Side-chain replacements in a minibinder against a DUF4440 protein

Target, a DUF4440 domain-containing protein from Bacteroidota: MYCKDGMILPPGADIIKGREAIKQRWILPEGVSVPYHKITPTEISVKDNWAYDVGYYEGTSIKRNGDKVKFKGKYVIVWKKEDDDWKIYADAWNGIN

Starting binder, 93 residues: MKLSKEEFREVLSGLRTLASAYQYGKGDNKAFNKFFKLLLKVWGSDSEIEEENRKDTIKLFKKALSDKEFTESDSLYGPENIEVIKELVKILE

Predicted structure:
Amino acid sequence: MYCKDGMILPPGADIIKGREAIKQRWILPEGVSVPYHKITPTEISVKDNWAYDVGYYEGTSIKRNGDKVKFKGKYVIVWKKEDDDWKIYADAWNGIN
Amino acid sequence: MKLSKEEFREVLSGLRTLASAYQYGKGDNKAFNKFFKLLLKVWGSDSEIEEENRKDTIKLFKKALSDKEFTESDSLYGPENIEVIKELVKILE
């Protein structure tokens, strides 16, 4: 789903590039689940084979000890259409207290 | 079909959320692109969804609701989202 040279820009960390490194970043810790996740886009704009997508995310995670923790944040994603498929070129996000 | 602004926003959120669920949870690029492309077609409507896009949205939501790997998995996008999608189908029908 990411471009070959796609990247993520997580909060408080350096940029992570490449599909394998990005895939490892999205693996949930053992015993953790996310039973609820909602994405609410506020602006999407398409120009040729590029698009930007801005919005909010929120959800609930269940930690290994069973605790439910709510989270929310905001994101910007740059999409690129390659071979008629939309793929993530850049994905930046950070939390909202 | 003409929706309230709130209903329309929730339909857009549903399409976007399911796109991400198929992208990250299942790694199903074809399903992801179906949801995302439909989202782009519906985006920019003034709370009025054309009949073809409304029917396609219902079809995609129902397909997700019938997907046992999606509905019964403890994946990244889990069972609490299912009730939201069911309500969106009711709104669109």

The site lies mostly on the target's strands. Binder helix 1 runs along target K38 to P41 and reaches D53. Helix 2 covers hydrophobic target residues I44, V46, W79 and W86, beside acidic D84 and D85. Helix 5 and the loop before it meet target V34 to H37.

All structures here are computed, and every binding effect is a prediction rather than a measurement. Each variant is built on the best design so far, called the reference. Replacements are always in the binder, and target residues are marked as such.

The first variant is R16->V/L76->F. R16, in helix 1, rests on target I39 and P41 and forms a salt bridge with target D53; loop residue L76 touches target L28 and V34. If the binder acquires this pair, the complex is predicted to be far less stable. Both new side chains keep the old nonpolar partners, but the salt bridge disappears, and binder F32 and K37 lose contact with target W86. The missing charge is a plausible cause, though F76 may contribute.

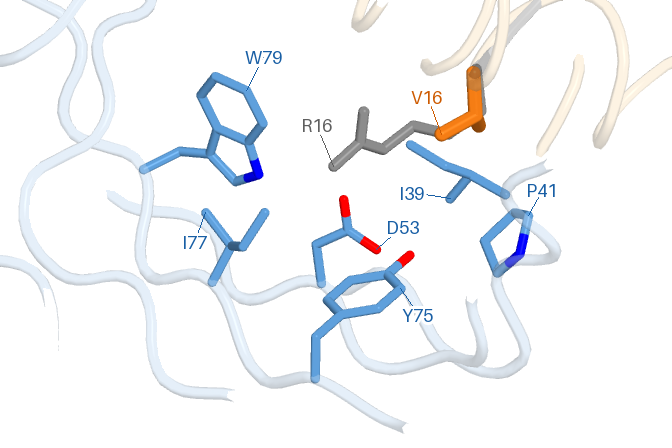
R16->V, with the old side chain in gray, the new one in orange, and target residues including I39, P41 and D53 in blue. Throughout, dashed lines are the polar contacts of just the one model drawn; the text follows the consensus of the predictions, so the two can differ.

In Q23->I/V84->E, helix 1 residue Q23 starts against target M1, while V84 in helix 5 has no steady partner. The prediction for this pair is stronger binding, and it becomes the reference. I23 reaches target W79 and I88 as well as M1, and E84 lies against target Y36 and hydrogen bonds to it. Either the added nonpolar contact or the new bond could outweigh the hydrogen bond lost between binder Y24 and target Y2.

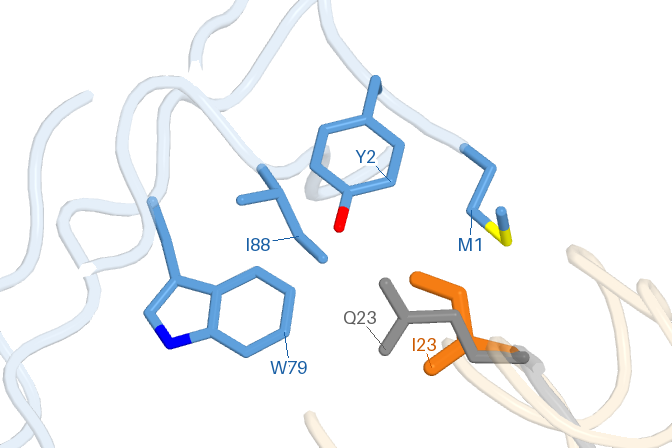
Q23->I beside target M1, Y2, W79 and I88.

F32->M/L76->N changes a helix 2 ring lying on target W79 and W86, and the loop leucine touching target L28. The result is likely a better binder than the reference, and both replacements carry forward. M32 keeps target W79, binder N33 settles against target W86, and N76 only grazes the target. Flexible methionine may let helix 2 seat better, but its effect cannot be separated from the loop change.

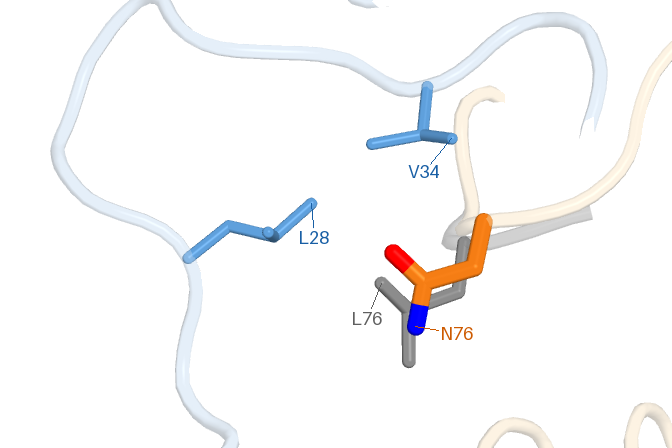
L76->N near target L28 and V34.

Y24->F/N76->R alters two loop residues: Y24 rests on target W26, and N76 skims target L28, V34, Y36 and H37. Applied to the reference, the pair is computed to be about neutral and is not kept. F24 retains target W26, while R76 touches target L28 and bonds to the backbone of target P29, V32 and V34. Losses elsewhere, including the bond from binder N29 to target D85, may cancel these gains.

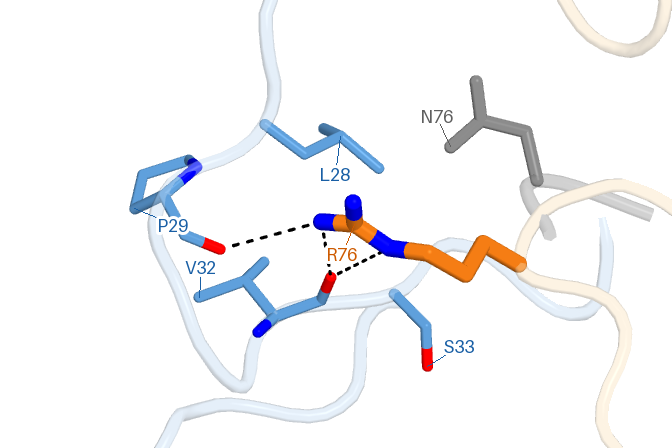
N76->R with target L28, P29, V32 and S33, the old binder overlaid on the new pose.

R16->L/T17->V replaces the arginine paired with target D53 and the neighboring threonine, which hydrogen bonds to the backbone of target I39. With these in the binder, the modeled complex is far less stable. L16 still touches target I39 and P41, and V17 meets target K38 and I39, but neither polar link survives. As with valine at 16, nonpolar contact seems a poor substitute for satisfying the target's polar groups.

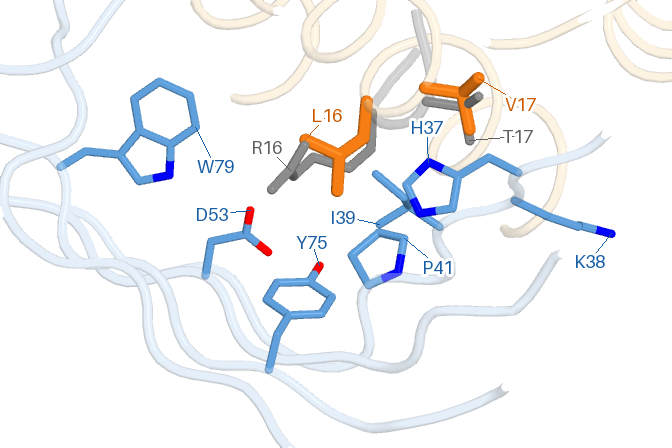
R16->L/T17->V among target H37, K38, I39, P41 and D53.

Y24->W/L39->I involves the tyrosine on target W26 and a helix 2 leucine on target I44. The computed effect is weaker binding. W24 stays on target W26, but binder I39 hardly reaches target I44, and binder G78 loses its backbone bond to target P35. Branching nearer the backbone may shorten the reach of position 39, or the larger ring may disturb its surroundings.

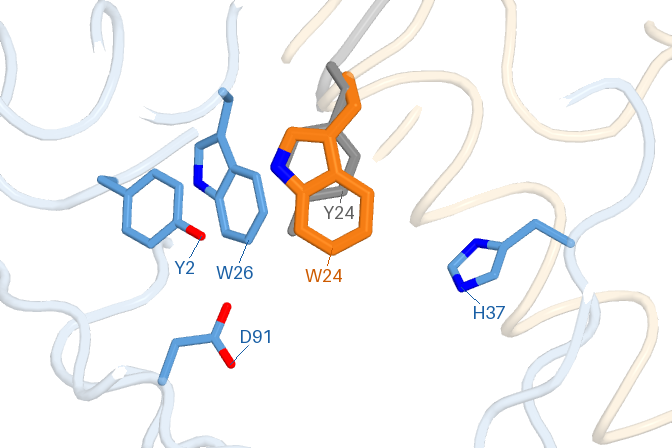
Y24->W with target Y2, W26, H37 and D91.

L39->R/E80->Q replaces that same leucine on target I44, along with a helix 5 glutamate lying on target Y36. This is likely a poorer binder than the reference. Q80 keeps its partner, whereas R39 leaves target I44 for a salt bridge with target D53. Since binder R16 already pairs with that aspartate, another arginine may not repay the lost hydrophobic contact.

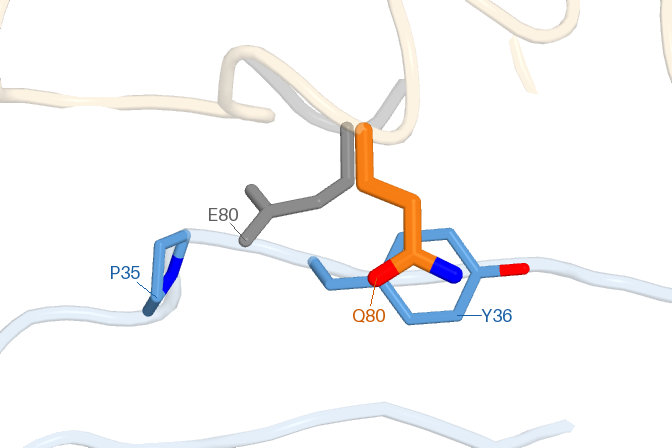
E80->Q next to target P35 and Y36.

In L12->Y/F36->R, helix 1 residue L12 begins at the edge of target P41, and helix 2 residue F36 sits on target W79 and W86. Applied to the reference, the pair is predicted to disfavor binding strongly. Y12 gains target I44, while R36 touches target M1 and W79 but not W86, and binder N29 loses target M1 and D85. Placing a charge in the tryptophan patch is a likely cost, although the bulkier Y12 could also matter.

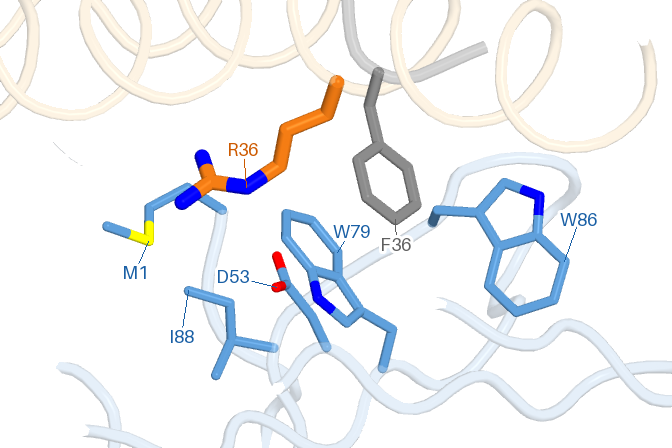
F36->R among target M1, D53, W79, W86 and I88.

Next is N33->K/E80->D. N33, in helix 2, touches target D85 and W86 and bonds to the latter's backbone; E80 lies on target Y36. Assuming the binder takes both, the complex is expected to be less stable. K33 forms a salt bridge with target D85 but releases W86, while D80 adds a backbone bond to target P35. The asparagine's backbone link appears worth more than a surface charge pair.

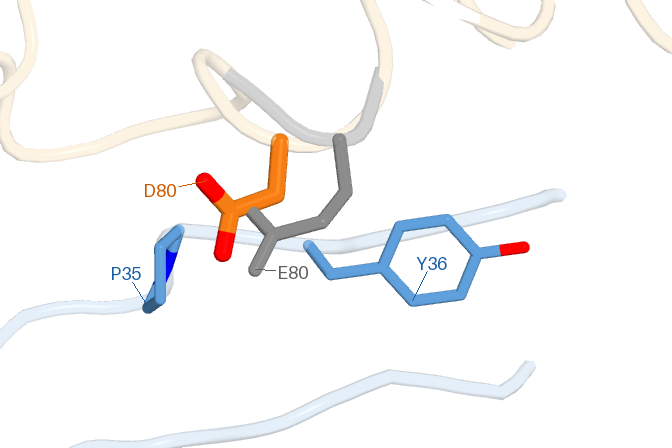
E80->D beside target P35 and Y36.

E10->R/D74->E changes the helix 1 glutamate paired with target K38 and a loop aspartate with no regular contact. The modeled effect is weakened binding. R10 finds no lasting partner; E74 makes a backbone bond to target V34, while binder Y77 loses its links to target V34 and H37. Charge reversal beside the lysine probably hurts, and the altered loop contacts may add to it.

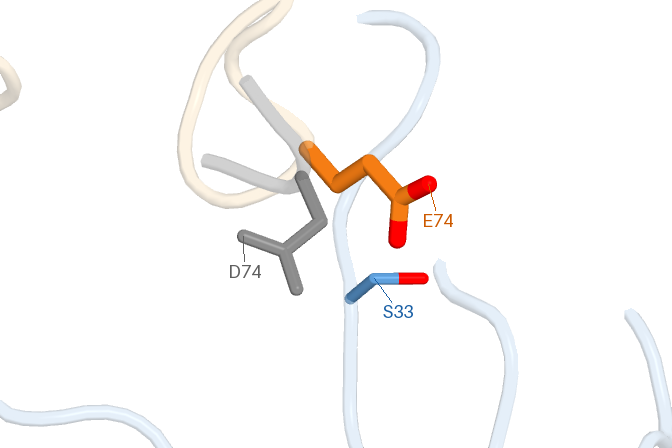
D74->E near target S33.

Y24->L/N81->L replaces the tyrosine on target W26 and a helix 5 asparagine that touches target Y36 and bonds to the backbone of target H37. This variant is likely a much poorer binder than the reference. L24 keeps target W26, but L81 makes only glancing contact, and binder E84 no longer rests on target Y36. Leucine cannot supply the amide's hydrogen bond, which plausibly loosens helix 5.

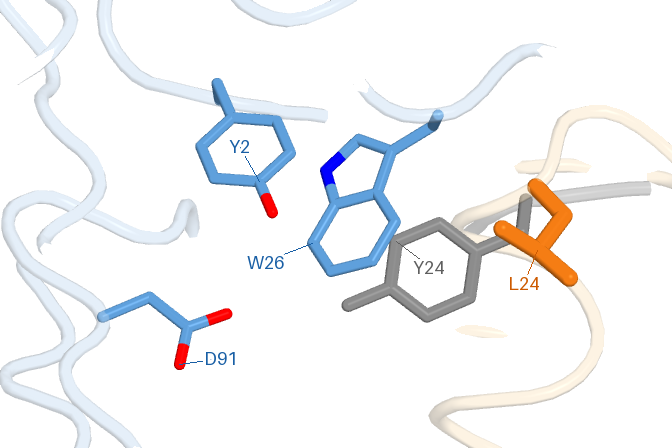
Y24->L with target Y2, W26 and D91.

F36->Y/N76->D concerns the ring on target W79 and W86 and the asparagine skimming the surface around target V34. On the reference, the pair is roughly neutral for predicted binding and is set aside. Binder Y36 keeps both tryptophans and adds hydrogen bonds to target D53 and W79. D76 bonds to the backbone of target V34, as binder Y77 and G78 lose their own backbone links. An aromatic ring at 36 seems compatible with the patch, though the new bonds bring no evident net gain.

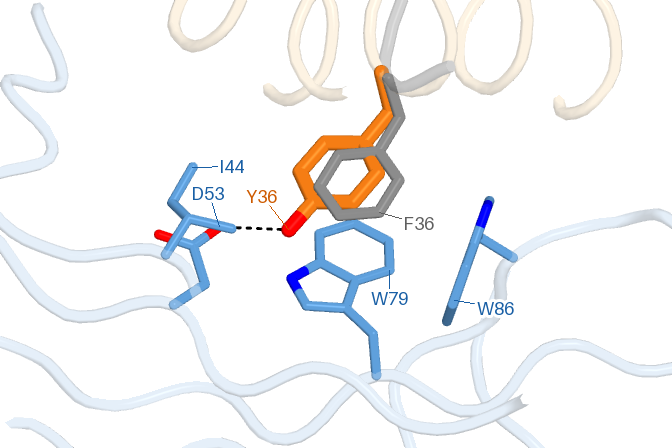
F36->Y among target I44, D53, W79 and W86.

In V42->L/E80->Q, helix 2 residue V42 has no steady target contact and E80 touches target Y36. With both in the binder, the complex is predicted to be about as stable as before, so the reference stands. L42 remains off the interface and Q80 stays on target Y36. The charge at 80 looks dispensable, which points to L39->R as the liability in the earlier variant containing Q80.

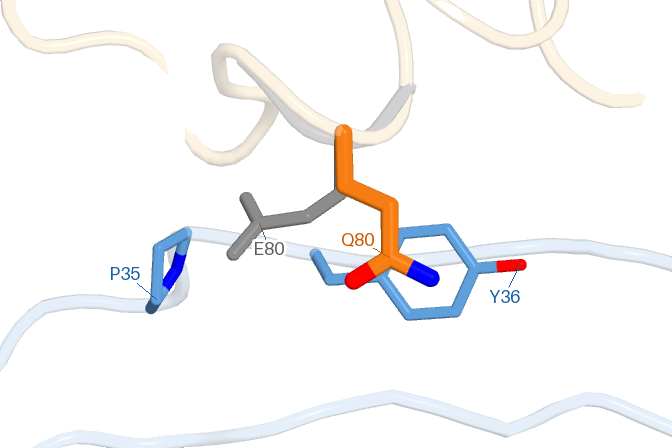
E80->Q with target P35 and Y36.

S75->N/Y77->F lies in the loop before helix 5. S75 brushes target V34; Y77 makes a backbone bond to that valine and both touches and hydrogen bonds to target H37. The prediction is stronger binding, and this becomes the reference. N75 has no steady contact and F77 only skims target V34 and P35. However, binder N76 now rests on target V34 and pairs backbone to backbone with target H37, while binder Y24 moves from target W26 to H37. The benefit may come from this rearrangement of neighbors.

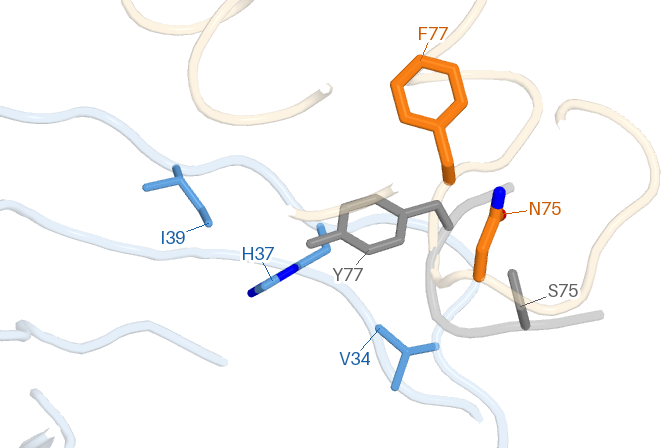
S75->N/Y77->F near target V34, H37 and I39.

W43->S/I85->V replaces a helix 2 tryptophan that spans target P41 to I44 and bonds to the I44 backbone, plus a helix 5 residue with no regular contact. Applied to the reference, the pair is computed to be about neutral and is not adopted. S43 scarcely reaches target I44 and V85 stays off the target. Binder S13 and R16 gain packing against target T40 and D53, respectively, but the contacts do not readily explain why losing so large a ring costs so little.

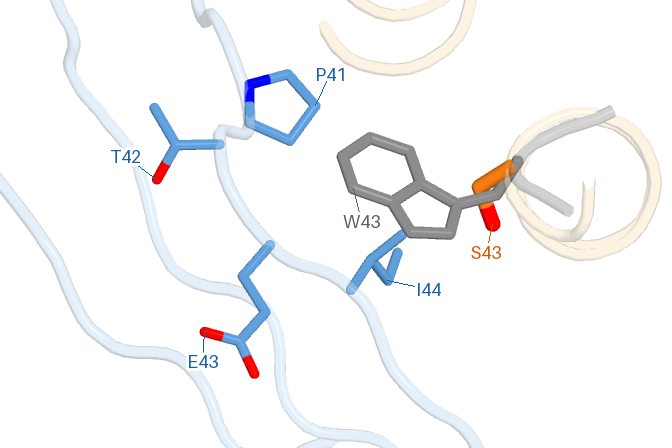
W43->S along target P41, T42, E43 and I44.

D74->G/I82->V changes a loop residue and a helix 5 residue, neither in steady contact with the target. If the binder acquires both, modeled stability stays about the same, and the reference holds. V82 remains without a partner. G74 and binder N76 bond to the backbone of target V34, while N76 gives up its bond to target H37. The loop appears to trade one arrangement for a comparable one.

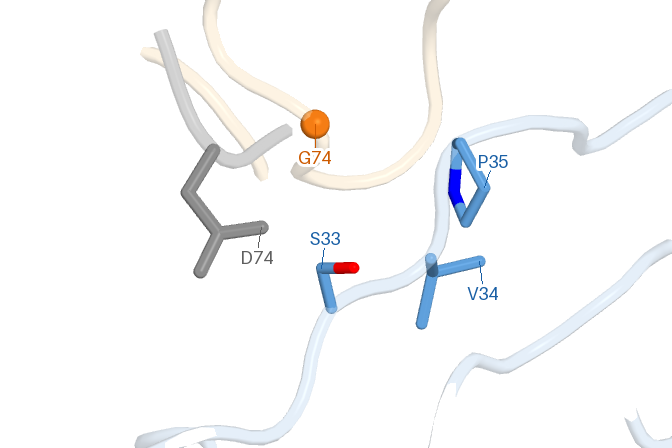
D74->G with target S33, V34 and P35, the old binder overlaid on the new pose.

In Y24->K/E80->D, Y24 starts on target H37 and E80 on target Y36. The pair leaves predicted binding essentially as it is and is not carried forward. K24 only brushes the histidine, and D80 keeps the tyrosine. Both positions look tolerant, suggesting that N33->K and N81->L drove the earlier losses, although the reference has since changed.

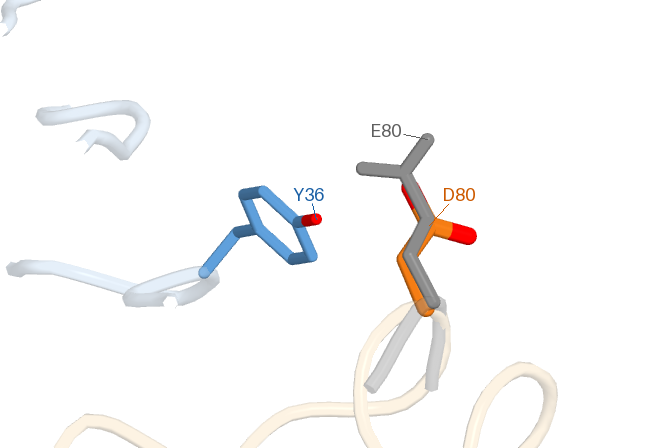
E80->D against target Y36.

N33->Q/D74->G lengthens the amide that touches target D85 and W86 and removes an unpartnered loop side chain. The variant is likely on par with the reference, which stays. Q33 preserves both contacts and the bond to the target W86 backbone, while G74 lightly meets target V34 and P35. Either amide length seems able to serve here.

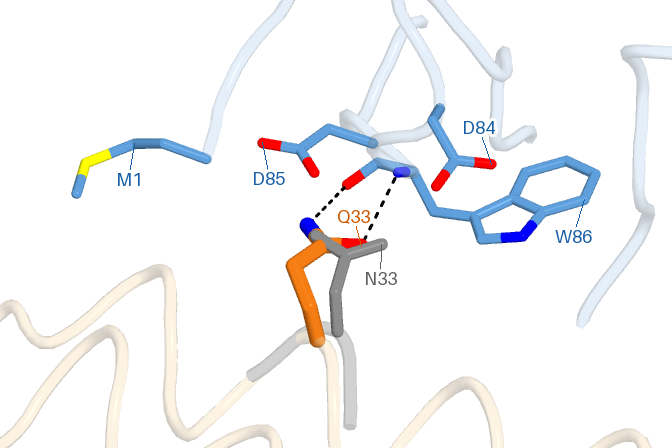
N33->Q with target M1, D84, D85 and W86.

E10->Y/N33->Y replaces the salt bridge partner of target K38 and the amide bonded to the target W86 backbone. Applied to the reference, the pair is expected to disfavor binding. Y10 has no stable contact; Y33 spreads over target M1, D85, W86 and K87 without the backbone bond. Broader contact apparently fails to make up for the lost polar links, consistent with the other variants at these positions.

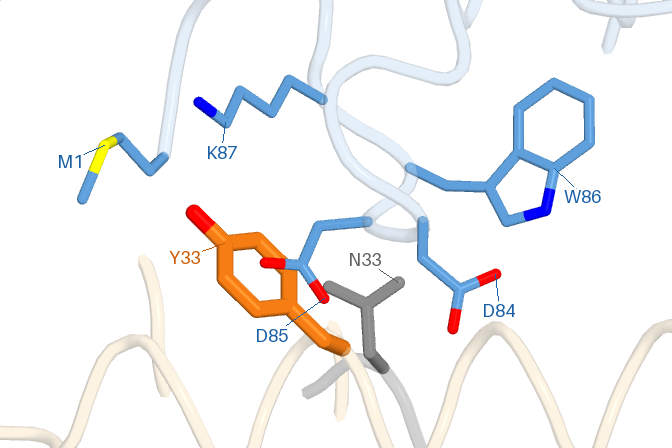
N33->Y among target M1, D84, D85, W86 and K87.

The best design overall carries Q23->I/F32->M/S75->N/L76->N/Y77->F/V84->E. It is predicted to bind far better than the starting binder, and its interface is modeled with confidence.

Final binder: MKLSKEEFREVLSGLRTLASAYIYGKGDNKAMNKFFKLLLKVWGSDSEIEEENRKDTIKLFKKALSDKEFTESDNNFGPENIEEIKELVKILE

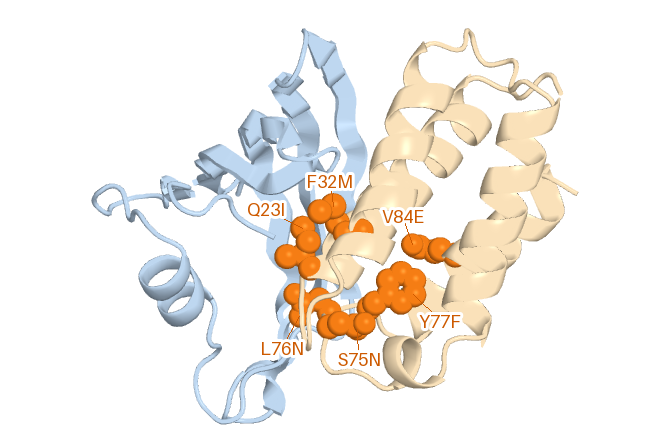
The whole final complex, with the target in pale blue, the binder in pale orange and side chains that differ from the start as orange spheres.

For this target, the predictions favor a hydrophobic patch flanked by well-placed polar groups. On binder helix 1, they favor an acid at 10 for target K38, arginine at 16 for target D53, and retention of the small hydroxyl residues S13 and T17 along the target I39 backbone, though S13 is never varied. On helix 2, they favor an aromatic ring at 36 against target W79 and W86, leucine at 39 against target I44, and an amide at 33 for the target W86 backbone. On helix 5, they favor asparagine at 81 for the target H37 backbone.

Binder I23 with E84, M32 with N76, and N75 with F77 are favored as pairs. E84, M32 and N76 end up on target Y36, W79 and V34, respectively, while their companions hold no steady contact in the final model. Binder positions 24, 43, 74 and 80 appear more permissive. Because every variant changes two residues, these single-position preferences remain inferences. The predictions argue against positive charge at 10, 33, 36 or 39, and against exchanging the polar links at 10, 16, 17, 33 or 81 for hydrophobic contact alone.